# Reshaping a nanobody against 6-carboxy-5,6,7,8-tetrahydropterin synthase

Our target was 6-carboxy-5,6,7,8-tetrahydropterin synthase from Thermoflavifilum.

Target sequence: MNRVRVTRVFHFEAAHALYGYDGKCRHIHGHGYELHVTLMGEPLQDPSHPKQGMVMDFGDIKQCIQQHIIEQFDHALLLCKHTPFIELADALQQHTDRIVWLDYTPTCENLVIDFARRIQSVLPAHVQLHHLTLYETPSSYASWYAEDQPA

Starting nanobody, numbered sequentially rather than by an antibody scheme: QVQLQESGGGLVQAGSSLRLACAATGSTDNILLMGWYRQAPGKQRGMVAIIFLGVLALYADSVKGRFTISRDNAKNTVYLQMNSLKPEDTATYYCHAVSTVLIGGEYRVAHYWGQGTQVTVSS

In silico complex, binder last:
Amino acid sequence: MNRVRVTRVFHFEAAHALYGYDGKCRHIHGHGYELHVTLMGEPLQDPSHPKQGMVMDFGDIKQCIQQHIIEQFDHALLLCKHTPFIELADALQQHTDRIVWLDYTPTCENLVIDFARRIQSVLPAHVQLHHLTLYETPSSYASWYAEDQPA
Amino acid sequence: QVQLQESGGGLVQAGSSLRLACAATGSTDNILLMGWYRQAPGKQRGMVAIIFLGVLALYADSVKGRFTISRDNAKNTVYLQMNSLKPEDTATYYCHAVSTVLIGGEYRVAHYWGQGTQVTVSS
């Protein structure tokens, strides 16, 4: 029995504004994010299976990440809805459709946690999410590992 | 505790330009958003342009490409450069600001309005 990791890399651009607990506004910051998605499993052994020999088809991985993450976050402004920013929603949303209102402060750490939840909810039963790494700059990143999570 | 003072309105011919200014005074460090709204007789007040956190500018479709909003952070002044003016742009233009305020230990928003400045565009 051989377990193999497969990785695919994705890019998207987004901006965020983080609201300080002292009531002061923060500036808008944009990032070119780079997301490394590493899945793990045994390659399918059934000789009659159309995907025999694969952990998961790289095209299917692409479609999953595009649908559940990239299409929502790419070219978006990320704001936490539990801040005073939410009271501006009507004014902002009338004139742009690219705001993502999140239940959390959109730090790199919180984004990678959210992305892990999204991916885990849609993976096939024989495929496990091993880890994610989300770069907000070439030198700054956050990683989520399944083995680090409580059972 | 924010006061807004508009200036720069007037009577101009179609195709001309005007520049409106709105100076904010008082508790200006907590302003999240400033902008311009306009109201013609018999119509509801509508958004013209807003600038969020001094950087992200958003415009009504009717003014895109002709109007530009900008903010001078040092003076807490917002400008509306209005080019290629049309008779349909005739309205009272109001400066608007949204600021955070501390009420009962919670941050909430407060809305502030200027008294308005008249822009009249003749054909």
């Amino acid at each position: 029995m051989n377990r193999v990791r497969v990785t695919r890399v994705f890019h998207f651009e987004a901006a965020h504004a983080l609201y300080g607990y002292d009531g002061k506004c923060r500036h808008i910051h944009g990032h070119g994010y780079e997301l490394h998605v590493t899945l793990m499993g045994e390659p399918l052994q059934d000789p009659s299976h159309p995907k025999q020999g694969m952990v998961m088809d790289f095209g299917d991985i692409k479609q999953c990440i595009q649908q559940h993450i990239i299409e929502q976050f790419d070219h978006a402004l990320l704001l936490c809805k539990h801040t005073p920013f939410i009271e501006l929603a009507d004014a902002l949303q009338q004139h742009t459709d690219r705001i993502v209102w999140l239940d959390y402060t959109p730090t790199c750490e919180n984004l990678v946690i959210d992305f892990a939840r999204r991916i885990q909810s849609v993976l096939p039963a024989h495929v496990q999410l091993h880890h994610l790494t989300l770069y907000e700059t070439p030198s700054s990143y956050a990683s989520w590992y399944a083995e680090d999570q409580p059972a | 505790q924010v006061q807004l003072q508009e200036s720069g309105g007037g009577l101009v011919q179609a195709g001309s330009s005007l520049r409106l200014a709105c100076a904010a005074t008082g508790s200006t460090d907590n302003i999240l958003l400033m902008g311009w709204y306009r109201q013609a007789p018999g119509k509801q007040r509508g958004m013209v342009a807003i600038i969020f956190l001094g950087v992200l500018a958003l415009y009504a479709d009717s003014v895109k490409g002709r109007f530009t909003i900008s903010r001078d952070n040092a003076k807490n002044t917002v400008y509306l450069q209005m080019n290629s003016l049309k008779p349909e742009d005739t309205a009272t233009y109001y400066c608007h600001a949204v600021s955070t305020v501390l009420i009962g230990g919670e941050y909430r928003v407060a809305h502030y309005w200027g008294q308005g400045t008249q822009v009249t565009v003749s054909s």

Every structure and binding outcome here was predicted by computation, and none was measured.

## The target's helical face

Let's begin with Leu58Phe, in the binder's CDR2, which ranked higher than the start. Leucine had rested against the target's Leu92, His95 and Thr96, at the end of a helix, and phenylalanine kept those partners. Its broad ring probably covered that surface more fully. The substitution was carried forward.

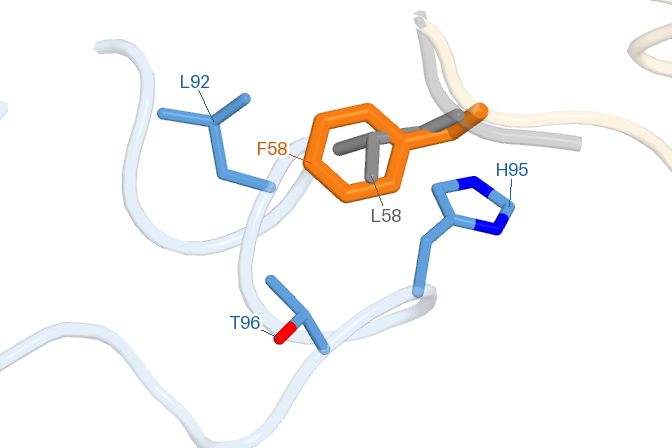
Leu58Phe beside target Leu92, His95 and Thr96, with the old side chain gray, the new one orange and target residues blue. Dashes in these pictures mark polar contacts in a single prediction; the description keeps to bonds found in a majority of the models.

Adding Val98Ala, in CDR3, made the modelled interaction stronger. Valine had leaned on target Leu88, whereas alanine only grazed it. Why would less contact help? The contacts alone didn't say, though a smaller side chain may have let the helix settle more comfortably. The best design so far now carried Phe58 and Ala98.

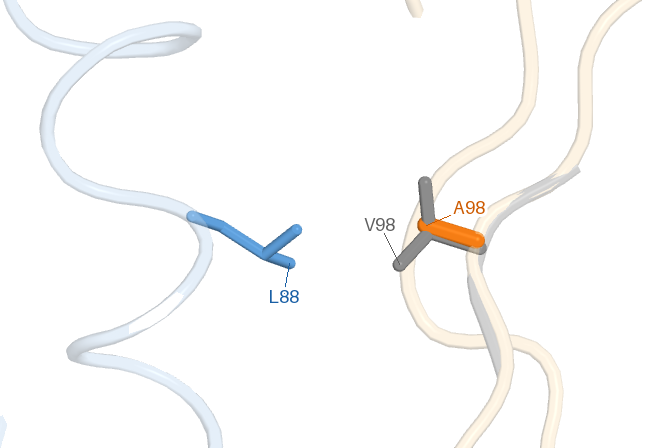
Val98Ala next to target Leu88.

## The helix end and the neighboring loops

Asn30Thr + Leu53Gly + Phe58Lys ranked far lower, with no reliable placement on the target. Binder Asn30 had only brushed target Gly23 and Lys24, but binder Leu53 had nestled against Cys25, Ile28 and Phe85. Glycine removed that hydrophobic side chain, while lysine put a charge where the ring at 58 had been. Either could have hurt, and this variant couldn't separate them.

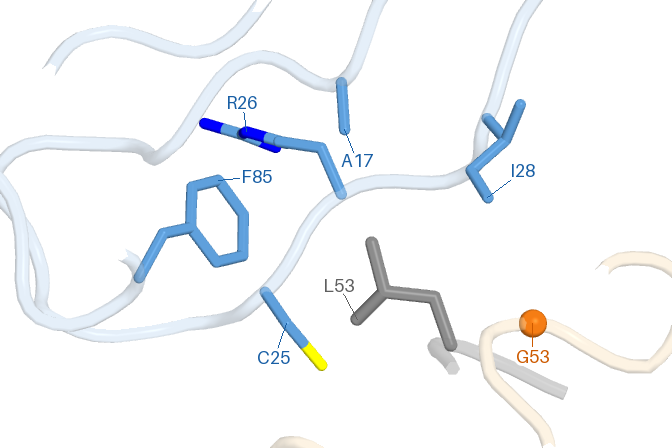
Leu53Gly, laid onto the earlier design's pose, near target Cys25, Ile28 and Phe85.

Phe58Leu + Thr100Ser + Val109Leu was predicted to be very harmful. Binder Thr100 had touched target Tyr19 and Pro84, and binder Val109 had met Pro84 and Glu87, with a backbone hydrogen bond to the latter. No dependable arrangement emerged afterward. Returning to Leu58 undid an earlier gain, but the starting design had docked with that leucine, so it was probably only part of the story.

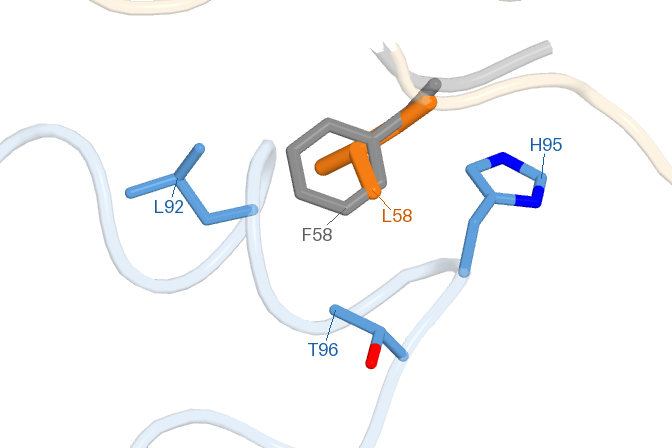
Phe58Leu beside target Leu92, His95 and Thr96.

With Phe58Gln + Thr100Ile + His111Phe, the modelled interaction got much weaker, and the binder's position became uncertain. Glutamine offered a polar amide in place of the ring, isoleucine removed a hydroxyl beside target Tyr19, and phenylalanine replaced a histidine that had scarcely reached target Leu88. The blame could not be assigned to any one of them.

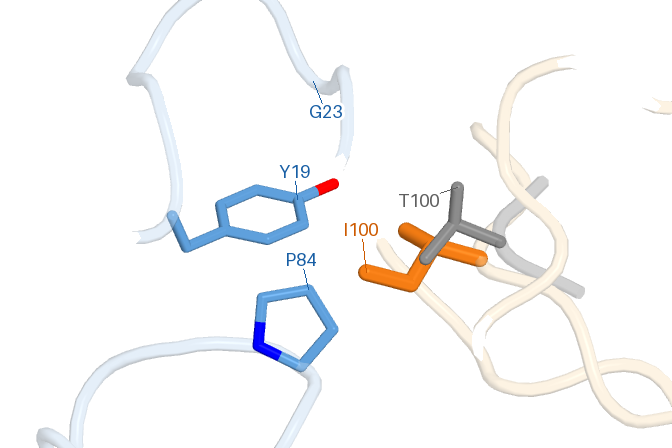
Thr100Ile, overlaid on the earlier design's pose, with target Tyr19, Gly23 and Pro84.

## Around the target's Ile28 and Phe85

Leu53Tyr, on its own, was expected to reduce affinity. Tyrosine kept leucine's contacts with target Cys25, Ile28 and Phe85 and also reached Ala17, while binder Phe52 picked up Ile28. Notice that touching more of the target didn't make a better design. Perhaps the larger ring, with its polar tip, fitted this mostly nonpolar spot less well.

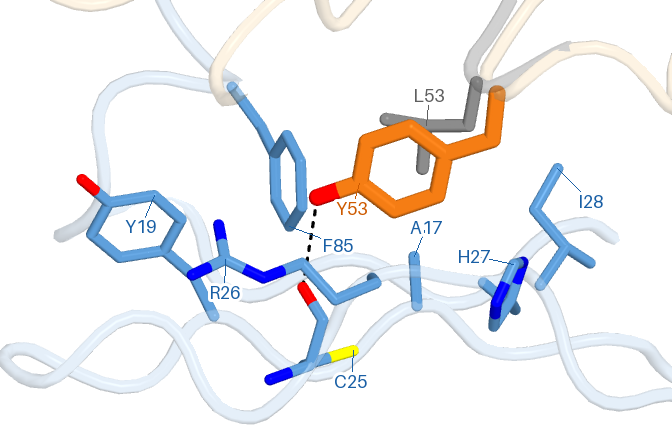
Leu53Tyr among target Ala17, Cys25, Ile28 and Phe85.

Asp29Ser, in CDR1, was predicted to be harmless, ranking about level with the best design so far. Neither side chain made lasting contact with the target, so removing the charge probably mattered little. With nothing gained, Asp29 stayed.

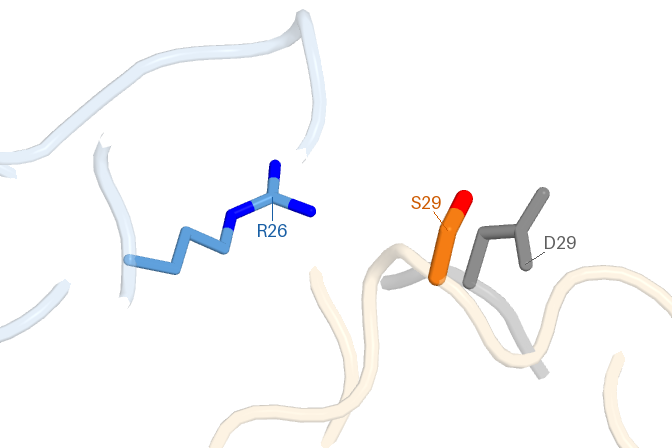
Asp29Ser with target Arg26.

Phe52Ser ranked far lower. This CDR2 ring had sat in a hydrophobic cluster formed by the target's Leu77, Leu79, Phe85, Leu88 and Leu92, spanning strand and helix. With a small, polar serine there, no convincing complex formed in the model. Because this was a lone substitution, we can reasonably read Phe52 as an anchor.

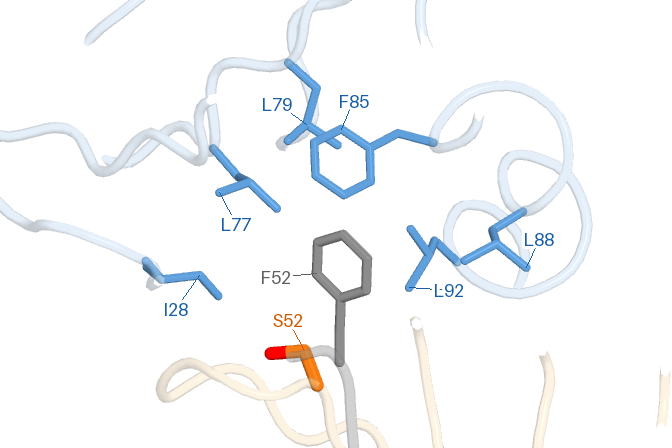
Phe52Ser, laid onto the earlier design's pose, with target Leu77, Leu79, Phe85, Leu88 and Leu92.

## The target's Tyr19 loop and its surroundings

Phe58Leu + Thr100Ser + His111Asn weakened the modelled interaction. Binder Leu58 kept the ring's partners, Ser100 gave up target Pro84 but hydrogen-bonded to Tyr19, and Asn111 lost histidine's faint touch on target Leu88. Elsewhere, binder Ile50, Phe52 and Val109 gained contacts with target Ala91, Ile28 and Leu88, respectively. Losing Phe58 was a plausible cost, given our first variant, though the other substitutions may have contributed.

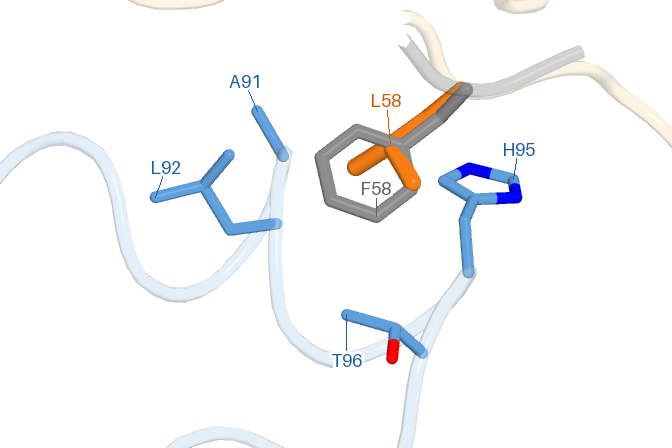
Phe58Leu near target Ala91, Leu92, His95 and Thr96.

Thr100Tyr was expected to reduce affinity sharply. Threonine had fitted against target Tyr19 and Pro84, and with tyrosine the binder could no longer be placed reliably. Both side chains carry a hydroxyl, so size was the likely problem: there seemed to be no room for a ring.

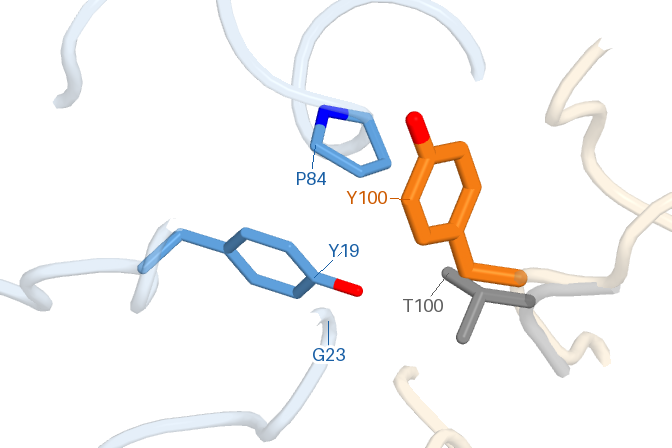
Thr100Tyr beside target Tyr19, Gly23 and Pro84.

Next came Leu53Phe + Val55Pro + Tyr107Phe, which ranked much lower. Of leucine's target partners, Phe53 retained only Cys25. Pro55 lost a glancing contact with target Ile28, and Phe107 met target Asp22 as well as Gly23. Binder Asp29, Leu32 and Phe52 gained contacts along that same target loop, but Phe52 let go of target Leu79 and Leu88, and Phe58 of target His95. This suggested a poor trade of central packing for loop contacts.

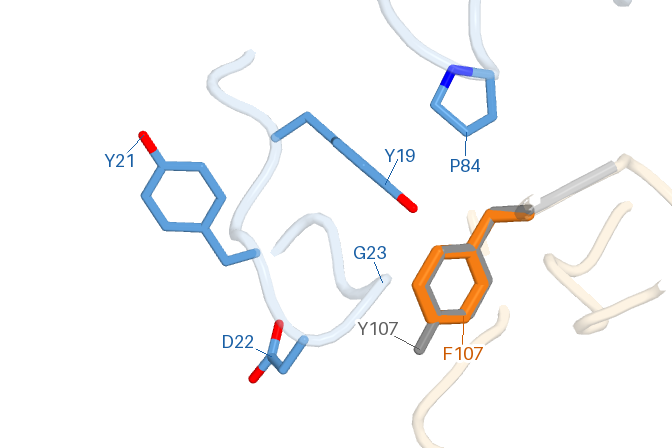
Tyr107Phe near target Tyr19, Asp22, Gly23 and Pro84.

## Around the target's Glu87 and Leu88

Leu33Gln was predicted to be harmful. This CDR1 leucine had pressed against target Leu88, while glutamine only skimmed Leu88 and Leu92. A polar amide was presumably a poor match for these greasy helix side chains.

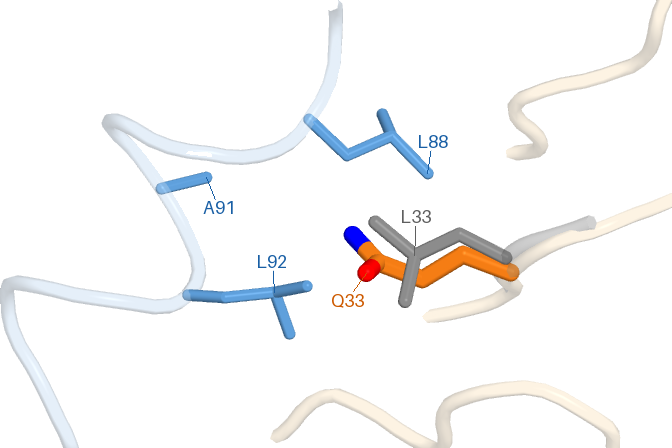
Leu33Gln facing target Leu88, Ala91 and Leu92.

For Leu33Arg + Tyr107Trp + Arg108Asn, the modelled interaction became far weaker, leaving no trustworthy pose. Arginine brought a charge to the position facing target Leu88, tryptophan enlarged a residue that had lain on target Gly23, and asparagine removed a positive charge that had lightly touched target Glu87. The glutamine result made position 33 a suspect, without clearing the others.

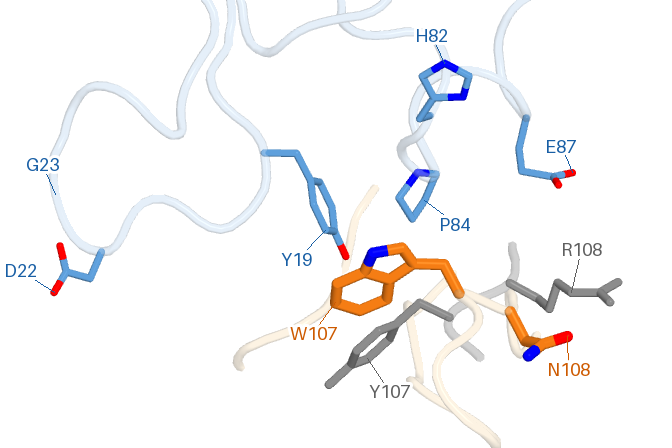
Tyr107Trp + Arg108Asn with target Asp22, Gly23, Pro84 and Glu87.

Leu33Ile + Ala98Asn + Val109Met ranked far below the best design so far. Ile33 reached target Leu92 as well as Leu88, and both Asn98 and Met109 bore against Leu88. However, position 109 lost target Pro84 and its backbone hydrogen bond to Glu87. Binder Thr100 also left target Tyr19, although Tyr107 gained Pro84. Crowding around the helix may have displaced CDR3.

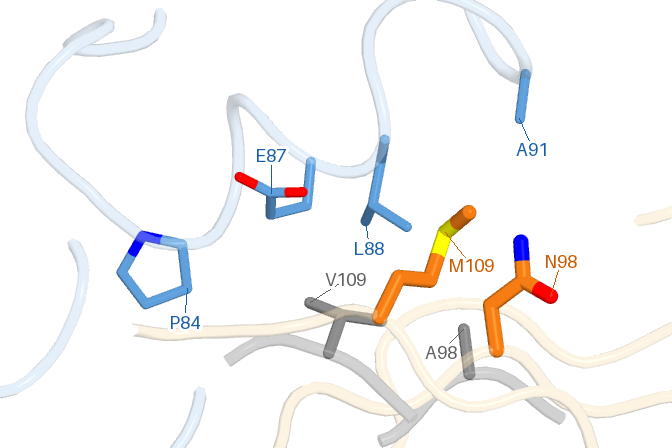
Ala98Asn + Val109Met beside target Pro84, Glu87, Leu88 and Ala91.

## Between the target's loop and helix

Met34Glu + Thr100Ser + Tyr107Pro was expected to enhance affinity. Ser100 kept threonine's contacts with target Tyr19 and Pro84 and added a hydrogen bond to Tyr19. Position 107 moved from target Gly23 to Pro84, and proline may also have stiffened CDR3. Binder Phe52 gained target Ile28, while position 34 had no persistent contact before or after.

It's tempting to credit the hydrogen bond, but Ser100 had also appeared in lower-ranking variants and was never tried alone. All three substitutions joined the best design so far.

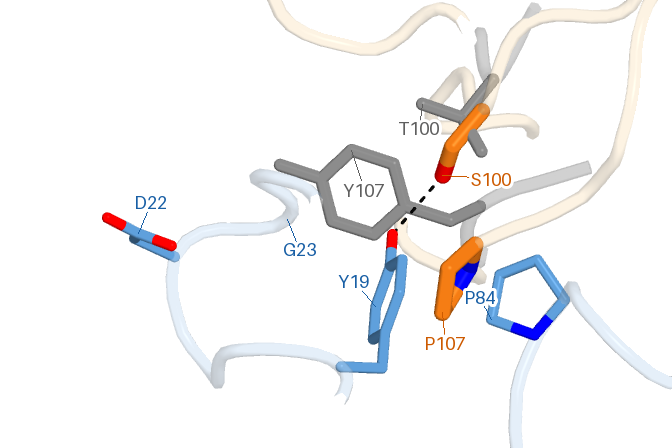
Thr100Ser + Tyr107Pro near target Tyr19, Asp22, Gly23 and Pro84.

On that background, Ala98Leu was predicted to be severely harmful. Leucine pushed against target Leu88, which alanine had hardly reached. Binder Ser100 lost both its packing and its hydrogen bond with target Tyr19, and Pro107 slid from target Pro84 to Glu87. A new salt bridge between binder Asp29 and target Lys24 did not compensate. Bulk at 98 apparently levered CDR3 out of place.

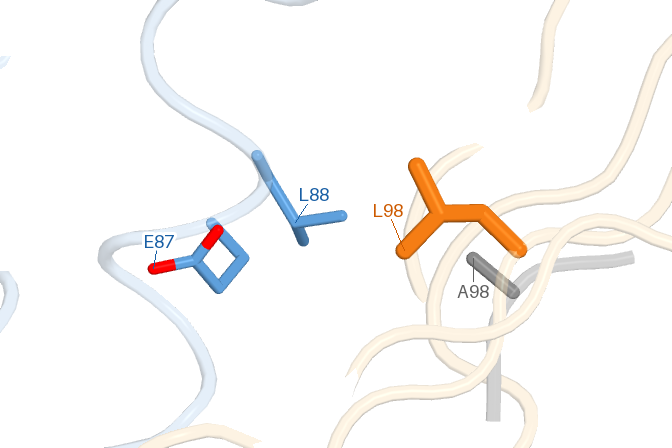
Ala98Leu next to target Glu87 and Leu88.

Leu53Tyr, now tried on the updated design, ranked lower. Tyrosine held target Ile28 and Phe85 but exchanged Cys25 for Ala17. Target Leu88 lost its contact with binder Phe52 and gained one with Val109. The details differed from the earlier attempt, yet both suggested that leucine was the better fit.

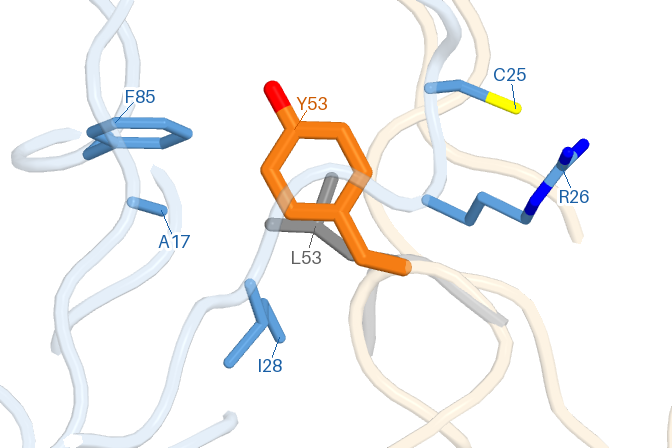
Leu53Tyr with target Ala17, Cys25, Ile28 and Phe85.

## The whole interface

The best design overall carried Met34Glu + Leu58Phe + Val98Ala + Thr100Ser + Tyr107Pro. It ranked far higher than the start, and its interface was predicted with confidence.

Final sequence: QVQLQESGGGLVQAGSSLRLACAATGSTDNILLEGWYRQAPGKQRGMVAIIFLGVLAFYADSVKGRFTISRDNAKNTVYLQMNSLKPEDTATYYCHAASSVLIGGEPRVAHYWGQGTQVTVSS

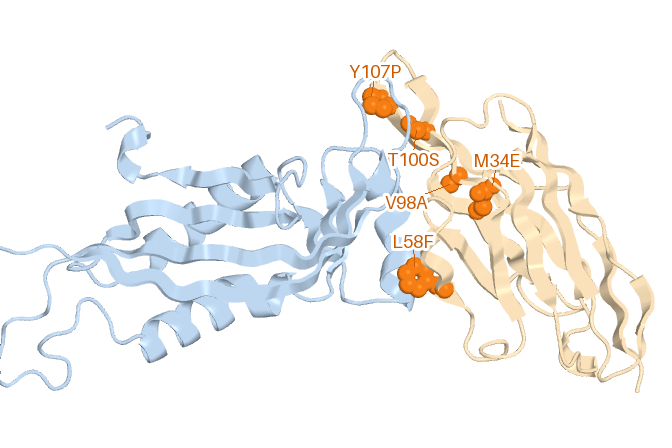
The whole final complex, with the target pale blue, the binder pale orange and side chains that differ from the start as orange spheres.

So what did this target want from a binder? The predictions favored a hydrophobic center, with the binder's aromatic Phe52 in the cluster around target Phe85, Leu88 and Leu92. Around it, they preferred Leu53 against target Cys25 and Ile28, Leu33 against target Leu88, and Phe58 over target His95 and Thr96. Binder Leu32 and Met47 also made contact but were never varied.

In CDR3, they favored small side chains: alanine at 98, and serine or threonine at 100 beside target Tyr19. The final design also set Pro107 against target Pro84, and held target Glu87 through a salt bridge from Arg108 and a backbone hydrogen bond from Val109, although those positions were only changed in combinations.

The predictions argued against polar replacements at binder positions 33 and 52, and less directly at 58, against aromatic rings at 53, and against bulk at 98 or 100. Above all, they favored keeping the hydrophobic center and CDR3 seated together over collecting extra contacts at the edges.